# Design review of a minibinder against a Bacteroidota ester cyclase

The target was an ester cyclase from Bacteroidota.

Target sequence: MDIASLNKTVVKRFNSAFMEKADLKVLPEIVADDFINHTAAKMVSSDVAGLIRFIEILHGGFSEIKVDIHEMIAEGDLVATRKTIHAVHTGMIFGHAPTGKAVTFSVMDFVKLRGGKYIAHWGQNNVMEVIGQL

Starting binder sequence: GLEEFAERMKERGVEFLEQLTPEELESPEGRRAVENFLLYLVMSLEKYVETNGDSEDEEEQEERLAELAEELKDFIEEEYEERLRRARRRR

Computed backbone of the complex, before any changes:
Amino acid sequence: MDIASLNKTVVKRFNSAFMEKADLKVLPEIVADDFINHTAAKMVSSDVAGLIRFIEILHGGFSEIKVDIHEMIAEGDLVATRKTIHAVHTGMIFGHAPTGKAVTFSVMDFVKLRGGKYIAHWGQNNVMEVIGQL
Amino acid sequence: GLEEFAERMKERGVEFLEQLTPEELESPEGRRAVENFLLYLVMSLEKYVETNGDSEDEEEQEERLAELAEELKDFIEEEYEERLRRARRRR
């Protein structure tokens, strides 16, 4: 199995175990100690602690989280993903009391891997816009 | 413009703080909620600049954004601390 295929498997596991299920135990297996999220919000740490904060906020405000990966392209040590995250607004988030509404977040991101572990991430998404419409 | 939007973010922060009871303000859950709302306000400011910013001077825009984000953080933290002091007085 080539490096690109192995890297895609890691990205799928990140989305299924971490994003969908908030399984923090996966992080030491697939995220490197020197990981940097280059597009983290300025008040959020760019390391793995920032990933944990993001997932705790997401799963605190939303439930029934499912990730649909629409495209995944790998070349060398890079994987690009276009995905949607589907959820239900069941908890307090950013001052919005739960509405029960189904939401969809659109995400495009780019990860760099080394030895089967994330070392860098860049992303764009519409999370702020979607939450602002609640 | 950007300055006016930043002032609106300060107002939203105060409005959020006013929704919390004294008990909520003192709780670990309340502190976390305030920190998350501040994060949301800073992200809103960043998004405003991305949508409405002048791309001809990106470095100057980034400096101004950082200044306003720091001002917003300081303002909301002071407002939170003042309300915490009032809540502790009631105990």

All structures and binding effects described here were predicted by computation, and none was measured.

## Trial 1: Lys47Glu

The first swap reversed the charge of Lys47 in the binder's third helix. The starting design had no reliable placement on the target, so the lysine's partners were unknown. The variant came out behind in the prediction. It also lacked a settled position, leaving no contacts to explain the result, and the starting design remained the current lead.

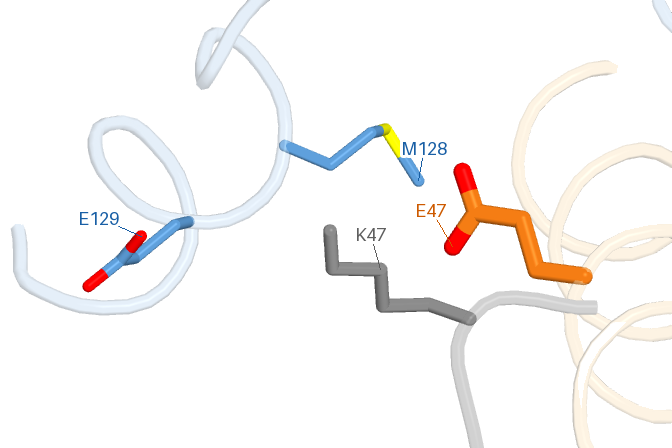
Lys47Glu, with the old side chain in gray, the new one in orange, and target Met128 and Glu129 in blue. Throughout, dashed lines are the polar contacts of just the one model drawn; a bond that most other predictions lack is treated as absent in the text.

## Trial 2: Glu46Pro

Proline replaced the neighboring binder residue, Glu46, whose contacts were equally uncertain. Computed binding went down, and the swap was dropped. The variant gave no dependable interface, but proline lacks the backbone NH that a helix uses for hydrogen bonding and may have disturbed helix 3.

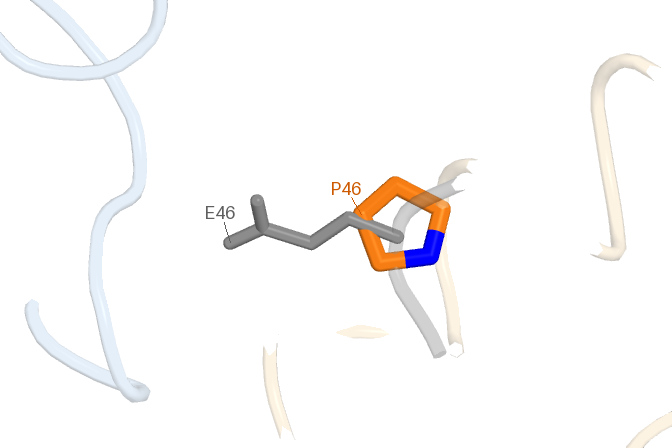
Glu46Pro, with the old binder laid onto the new pose and no target residue near enough to draw.

## Trial 3: Tyr40Phe

This swap removed the hydroxyl from binder Tyr40, a helix 3 residue with no established partner. The result was a poorer predicted binder and was set aside. With its placement unresolved, the loss could not be traced to any bond made by the hydroxyl.

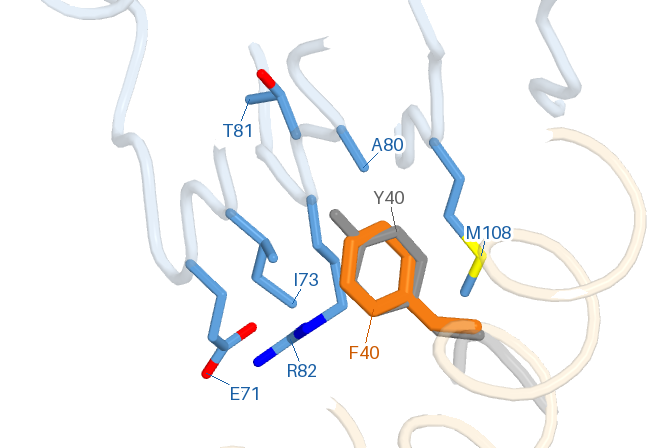
Tyr40Phe, with the old binder laid onto the new pose, beside target Glu71, Ile73, Arg82 and Met108.

## Trial 4: Glu35Asp

Binder Glu35, also in helix 3 and without assignable contacts, was shortened by one carbon while keeping its charge. The swap was predicted to weaken binding and was not kept. No trustworthy pose emerged to show why.

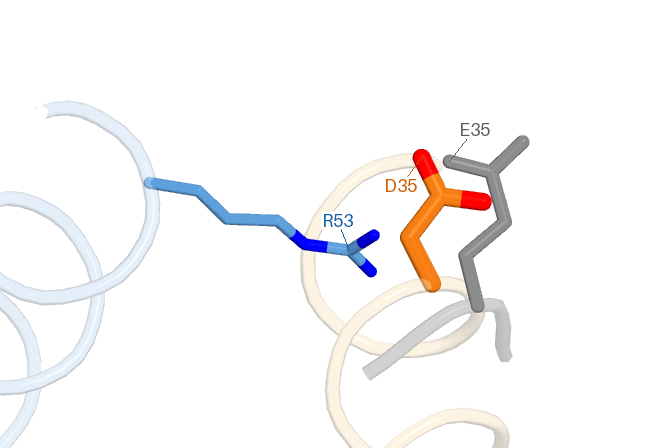
Glu35Asp, shown with target Arg53.

## Trial 5: Phe16Ile/Leu39Asn/Glu62Asp

The binder lost an aromatic ring at Phe16 in helix 1, took a polar side chain at Leu39 in helix 3, and had Glu62 shortened in helix 4. What these residues touched was unknown. The combination was predicted to bind worse than the current lead and was discarded. Its docking was uncertain too, and the effects of the swaps could not be separated.

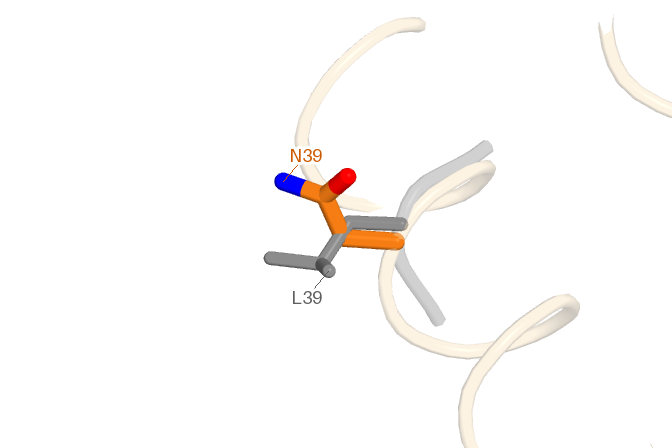
Leu39Asn, with the old binder laid onto the new pose and no target residue within drawing range.

## Trial 6: Tyr40Asn

Binder Tyr40, with no defined partner in the current lead, gave way to a small polar amide. Computed binding fell, so tyrosine stayed. The variant had no credible pose, and loss of the ring could not be the whole story at this position, since phenylalanine had also fallen behind.

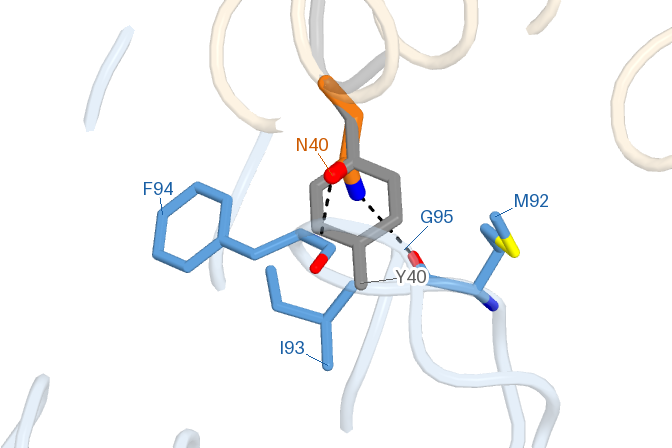
Tyr40Asn, with the old binder laid onto the new pose, near target Met92, Ile93, Phe94 and Gly95.

## Trial 7: Leu38Ile

Leu38 in binder helix 3, its contacts undetermined, was exchanged for its isomer isoleucine. Predicted binding was essentially unchanged, and the current lead kept leucine. The similar size and hydrophobicity of the two residues may account for this, although neither design was placed with confidence.

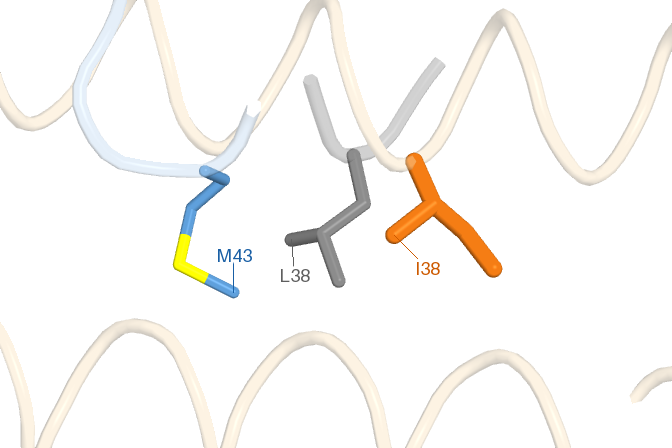
Leu38Ile, shown with target Met43.

## Trial 8: Ala66Asp

A negative charge was introduced at Ala66 in binder helix 4, where the alanine had no known partner. The swap was predicted to strengthen binding, and the variant became the current lead.

The binder now took a well-defined position, with Asp66 forming a salt bridge to target Lys42. Binder Glu62, one helical turn away, paired with the same lysine. The added carboxylate probably completed an acidic patch that helped fix the binder's orientation.

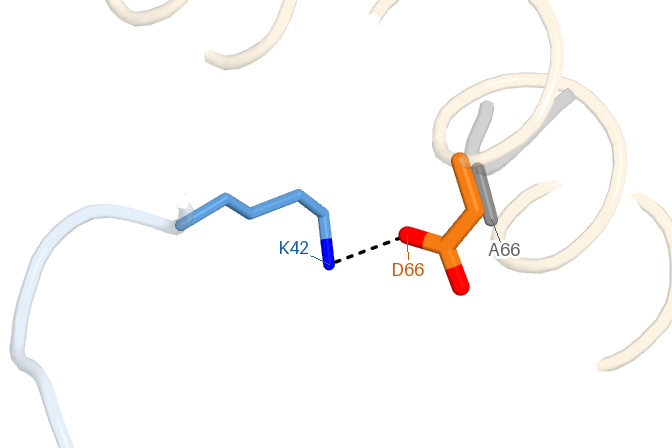
Ala66Asp, shown with target Lys42.

## Trial 9: Asp66Glu

Binder Asp66, salt-bridged to target Lys42, was lengthened by one carbon. This variant came out behind in the prediction, and aspartate was retained. Glu66 still lay against the lysine but no longer formed the bridge. Charge alone was apparently insufficient, with the shorter side chain better placed to present its carboxylate.

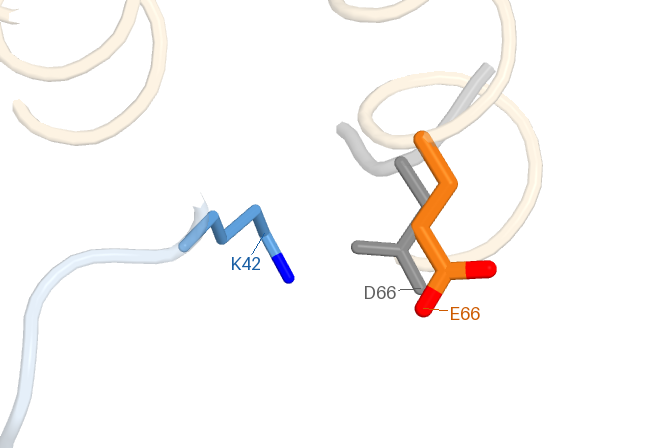
Asp66Glu, beside target Lys42.

## Trial 10: Phe16Val/Leu38Arg/Glu62Asp

In the current lead, binder Phe16 rested on target Gly95, binder Leu38 lay against target Met43, and binder Glu62 paired with target Lys42. Swapping all three sent computed binding down sharply, and none of the swaps was kept.

The binder no longer had a reliable placement. Valine may have been too small to cover the glycine, arginine put a charge at a hydrophobic contact, and aspartate may have fallen short of the lysine. The trial could not show which mattered most.

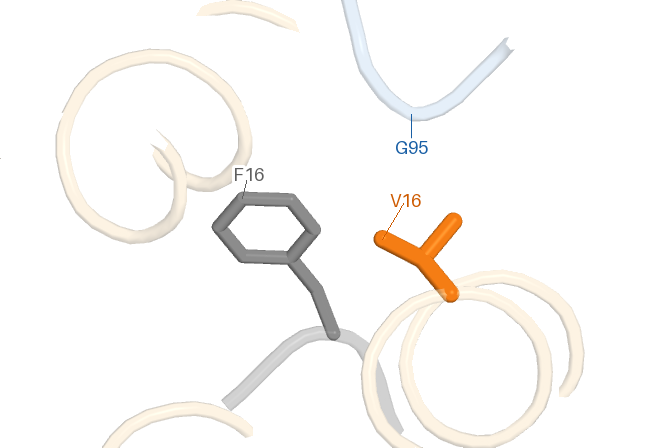
Phe16Val, shown with target Gly95.

## Trial 11: Asn36Phe

Asn36 in binder helix 3, which sat against target Ile57, was replaced by phenylalanine. The variant was a far poorer predicted binder and was rejected. Its position on the target became uncertain. Although a hydrophobic ring might seem a good partner for isoleucine, this rigid, bulky one probably did not fit the available space.

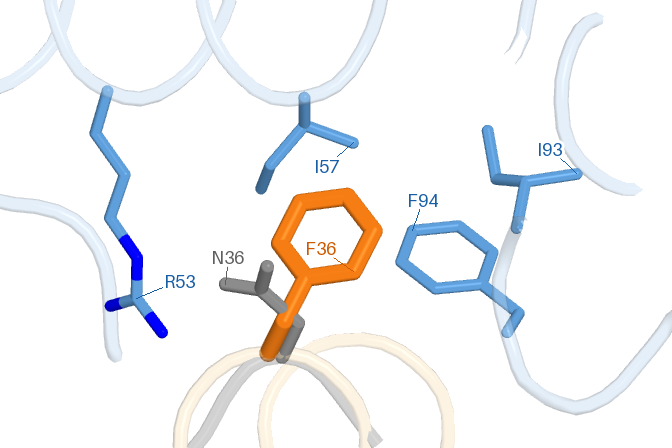
Asn36Phe, with the variant laid onto the earlier design's pose, among target Arg53, Ile57, Ile93 and Phe94.

## Trial 12: Leu38Asn

Binder Leu38, in contact with target Met43, became a polar residue of roughly similar shape. The design was predicted to bind worse, so leucine stayed. Asn38 only grazed the methionine, suggesting that this nonpolar target side chain was better served by a hydrocarbon partner than by an amide.

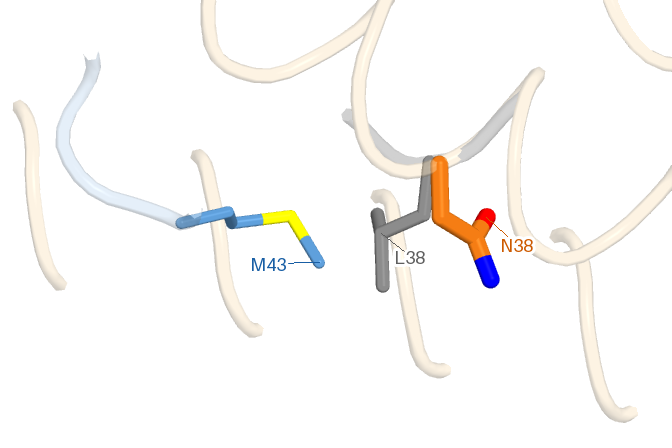
Leu38Asn, beside target Met43.

## Trial 13: Ala33Asp

Aspartate replaced Ala33, a residue of binder helix 3 that made no consistent contact with the target. Computed binding went up, and the swap joined Ala66Asp in the current lead.

Asp33 itself only brushed target Met92. Elsewhere, binder Asn36 gained contact with target Phe94, while binder Arg32 lost its salt bridge to target Glu56. A small shift of the helix toward the target's Phe94 loop may have supplied the benefit, which the aspartate's own contact did not explain.

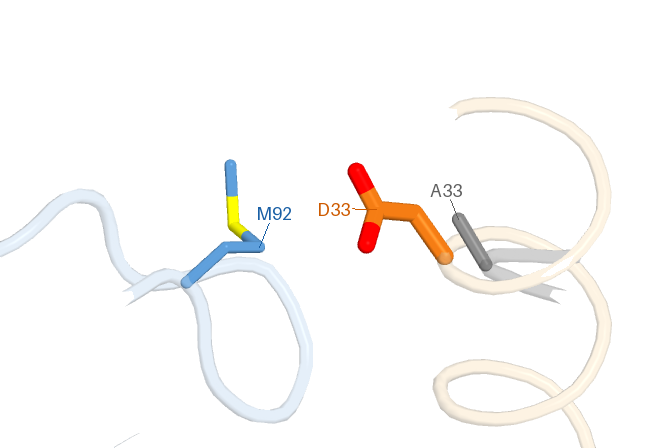
Ala33Asp, shown with target Met92.

## Trial 14: Asp66Pro

Proline took the place of binder Asp66, the helix 4 residue salt-bridged to target Lys42. The swap was predicted to weaken binding and was not carried forward.

Pro66 made only glancing contact with target Met43. Binder Leu38 and Leu65 also lost their packing on target Met43 and Lys42, respectively. Binder Asp33 settled against target Met92, and hydrogen bonds appeared from binder Asn36 to target Arg53 and from binder Glu46 to the target's Met43 backbone. These gains apparently could not offset the missing salt bridge and a likely distortion of helix 4.

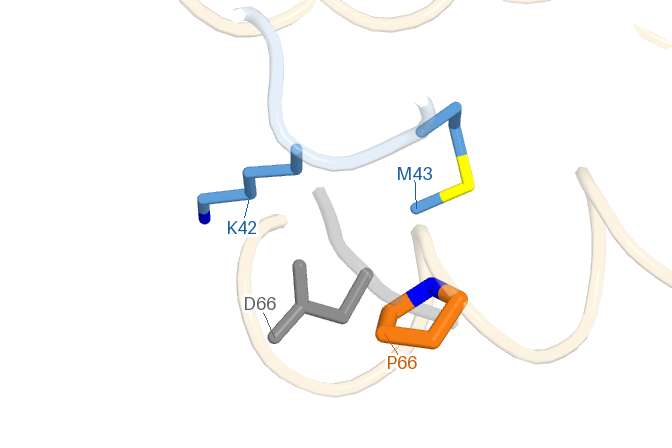
Asp66Pro, shown with target Lys42 and Met43.

## Trial 15: Tyr40Trp

Binder Tyr40, by now nestled against target Phe94 and Met128, was enlarged to tryptophan. The variant came out ahead in the prediction and became the current lead.

Trp40 kept those partners and also reached target Ile131 and Gly132. Binder Leu39 gained contact with target Phe94, as did binder Lys47 with target Met128. The broader indole ring probably covered this hydrophobic patch more fully. The earlier losses with smaller residues fit that reading, though they came from designs without a settled pose.

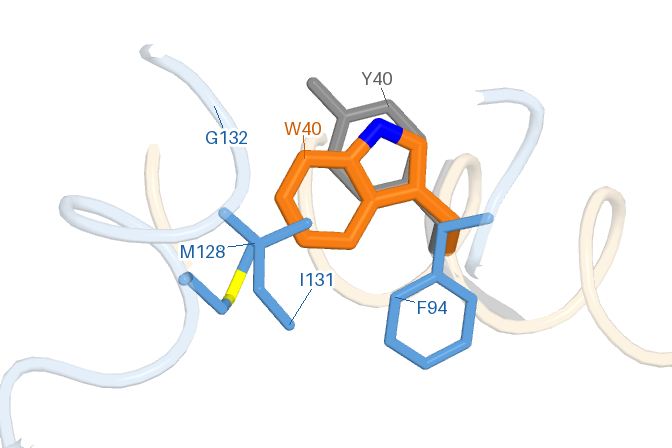
Tyr40Trp, among target Phe94, Met128, Ile131 and Gly132.

## Trial 16: Pro28Glu/Asn36Glu/Glu67Arg

Of these binder residues, only Asn36 engaged the target steadily, at Ile57 and Phe94. Pro28 lay in helix 3 and Glu67 in helix 4. The combination came out about level in the prediction, and the current lead stood.

Glu36 kept the asparagine's partners, while Glu28 and Arg67 found no lasting ones. Binder Trp40 gained contact with target His96, but binder Phe37 lost contact with target Phe94. The swaps may have been individually neutral or may have offset one another.

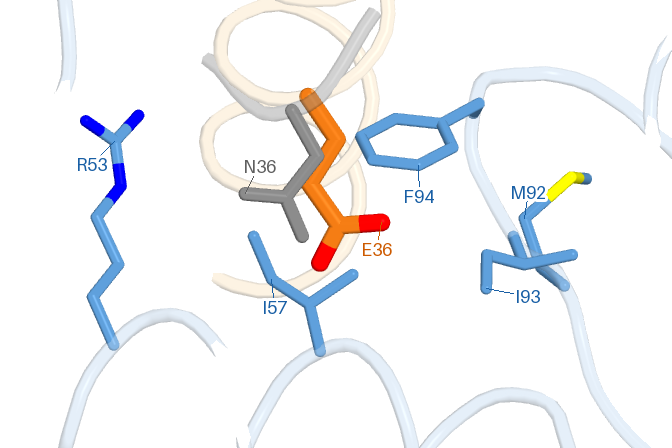
Asn36Glu, among target Arg53, Ile57, Met92, Ile93 and Phe94.

## Trial 17: Ala69Leu

Ala69 in binder helix 4, which had no regular contact with the target, was enlarged to leucine. This made a poorer predicted binder, and alanine was retained. Leu69 reached target Lys42, but binder Lys47 lost its contact with target Met128. Added hydrophobic bulk may have crowded the charge pairing around the target lysine and nudged the binder out of position.

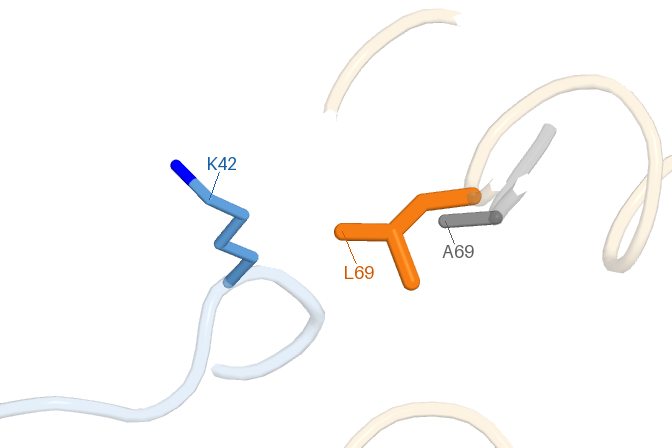
Ala69Leu, shown with target Lys42.

## Trial 18: Arg8Glu/Arg31Lys/Asn36Glu

Binder Asn36, lying against target Ile57 and Phe94, again became glutamate. This time it was joined by a charge reversal at Arg8 in helix 1 and a conservative swap at Arg31 in helix 3, neither of which touched the target consistently. The design was predicted to bind better and became the current lead.

Glu36 kept the packing and added a hydrogen bond to the backbone of target Phe94, while Glu8 and Lys31 had no steady partners. Binder Trp40 gained target His96, and binder Phe37 and Lys47 lost target Phe94 and Met128, respectively. The hydrogen bond may have helped, but Asn36Glu had produced neither that bond nor a net gain in trial 16, so the credit belonged to the combination.

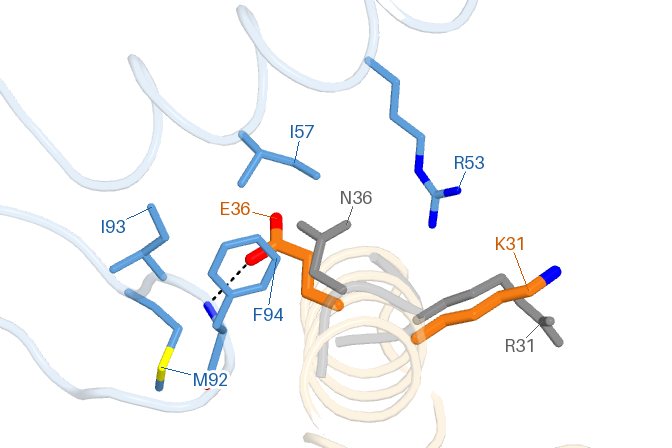
Asn36Glu and Arg31Lys, shown with target Arg53, Ile57, Met92, Ile93 and Phe94.

## The design carrying Arg8Glu/Arg31Lys/Ala33Asp/Asn36Glu/Tyr40Trp/Ala66Asp

The design from trial 18 was the best overall. It was a far better predicted binder than the start, with a confidently modelled interface.

Final binder sequence: GLEEFAEEMKERGVEFLEQLTPEELESPEGKRDVEEFLLWLVMSLEKYVETNGDSEDEEEQEERLDELAEELKDFIEEEYEERLRRARRRR

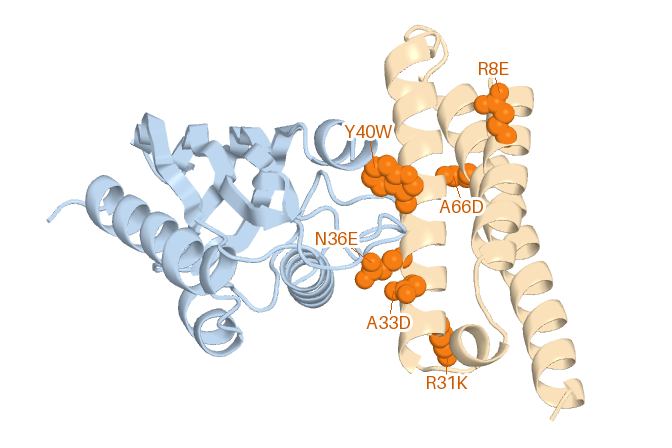
The final complex, with the target in pale blue, the binder in pale orange, and side chains that differ from the start as orange spheres.

## What this target wants from a binder

The predictions favored acidic side chains around target Lys42. Binder Glu62 and Asp66 formed salt bridges to it, Leu65 packed against it, and Glu46 hydrogen-bonded to its backbone. At position 66, aspartate was preferred to alanine, glutamate and proline.

They also favored broad hydrophobic cover, mostly from helix 3. A large aromatic at binder position 40 suited the target patch of Phe94, His96, Met128, Ile131 and Gly132, with tryptophan the best tried. Binder Leu39 and Met43 shared target Phe94, binder Leu38 and Val42 covered the target's own Met43, and binder Phe16 and Phe37 lay on target Gly95. Several of these roles rested on modelled contacts without an isolating swap. Binder position 36, beside target Ile57 and Phe94, accepted polar asparagine or glutamate, and aspartate was preferred to alanine at position 33 on the interface's edge.

The predictions argued against proline at binder positions 46 and 66, phenylalanine at 36, a polar side chain at 38 and leucine at 69. Added bulk was favored where it extended an existing hydrophobic contact, but a new contact alone did not guarantee better computed binding.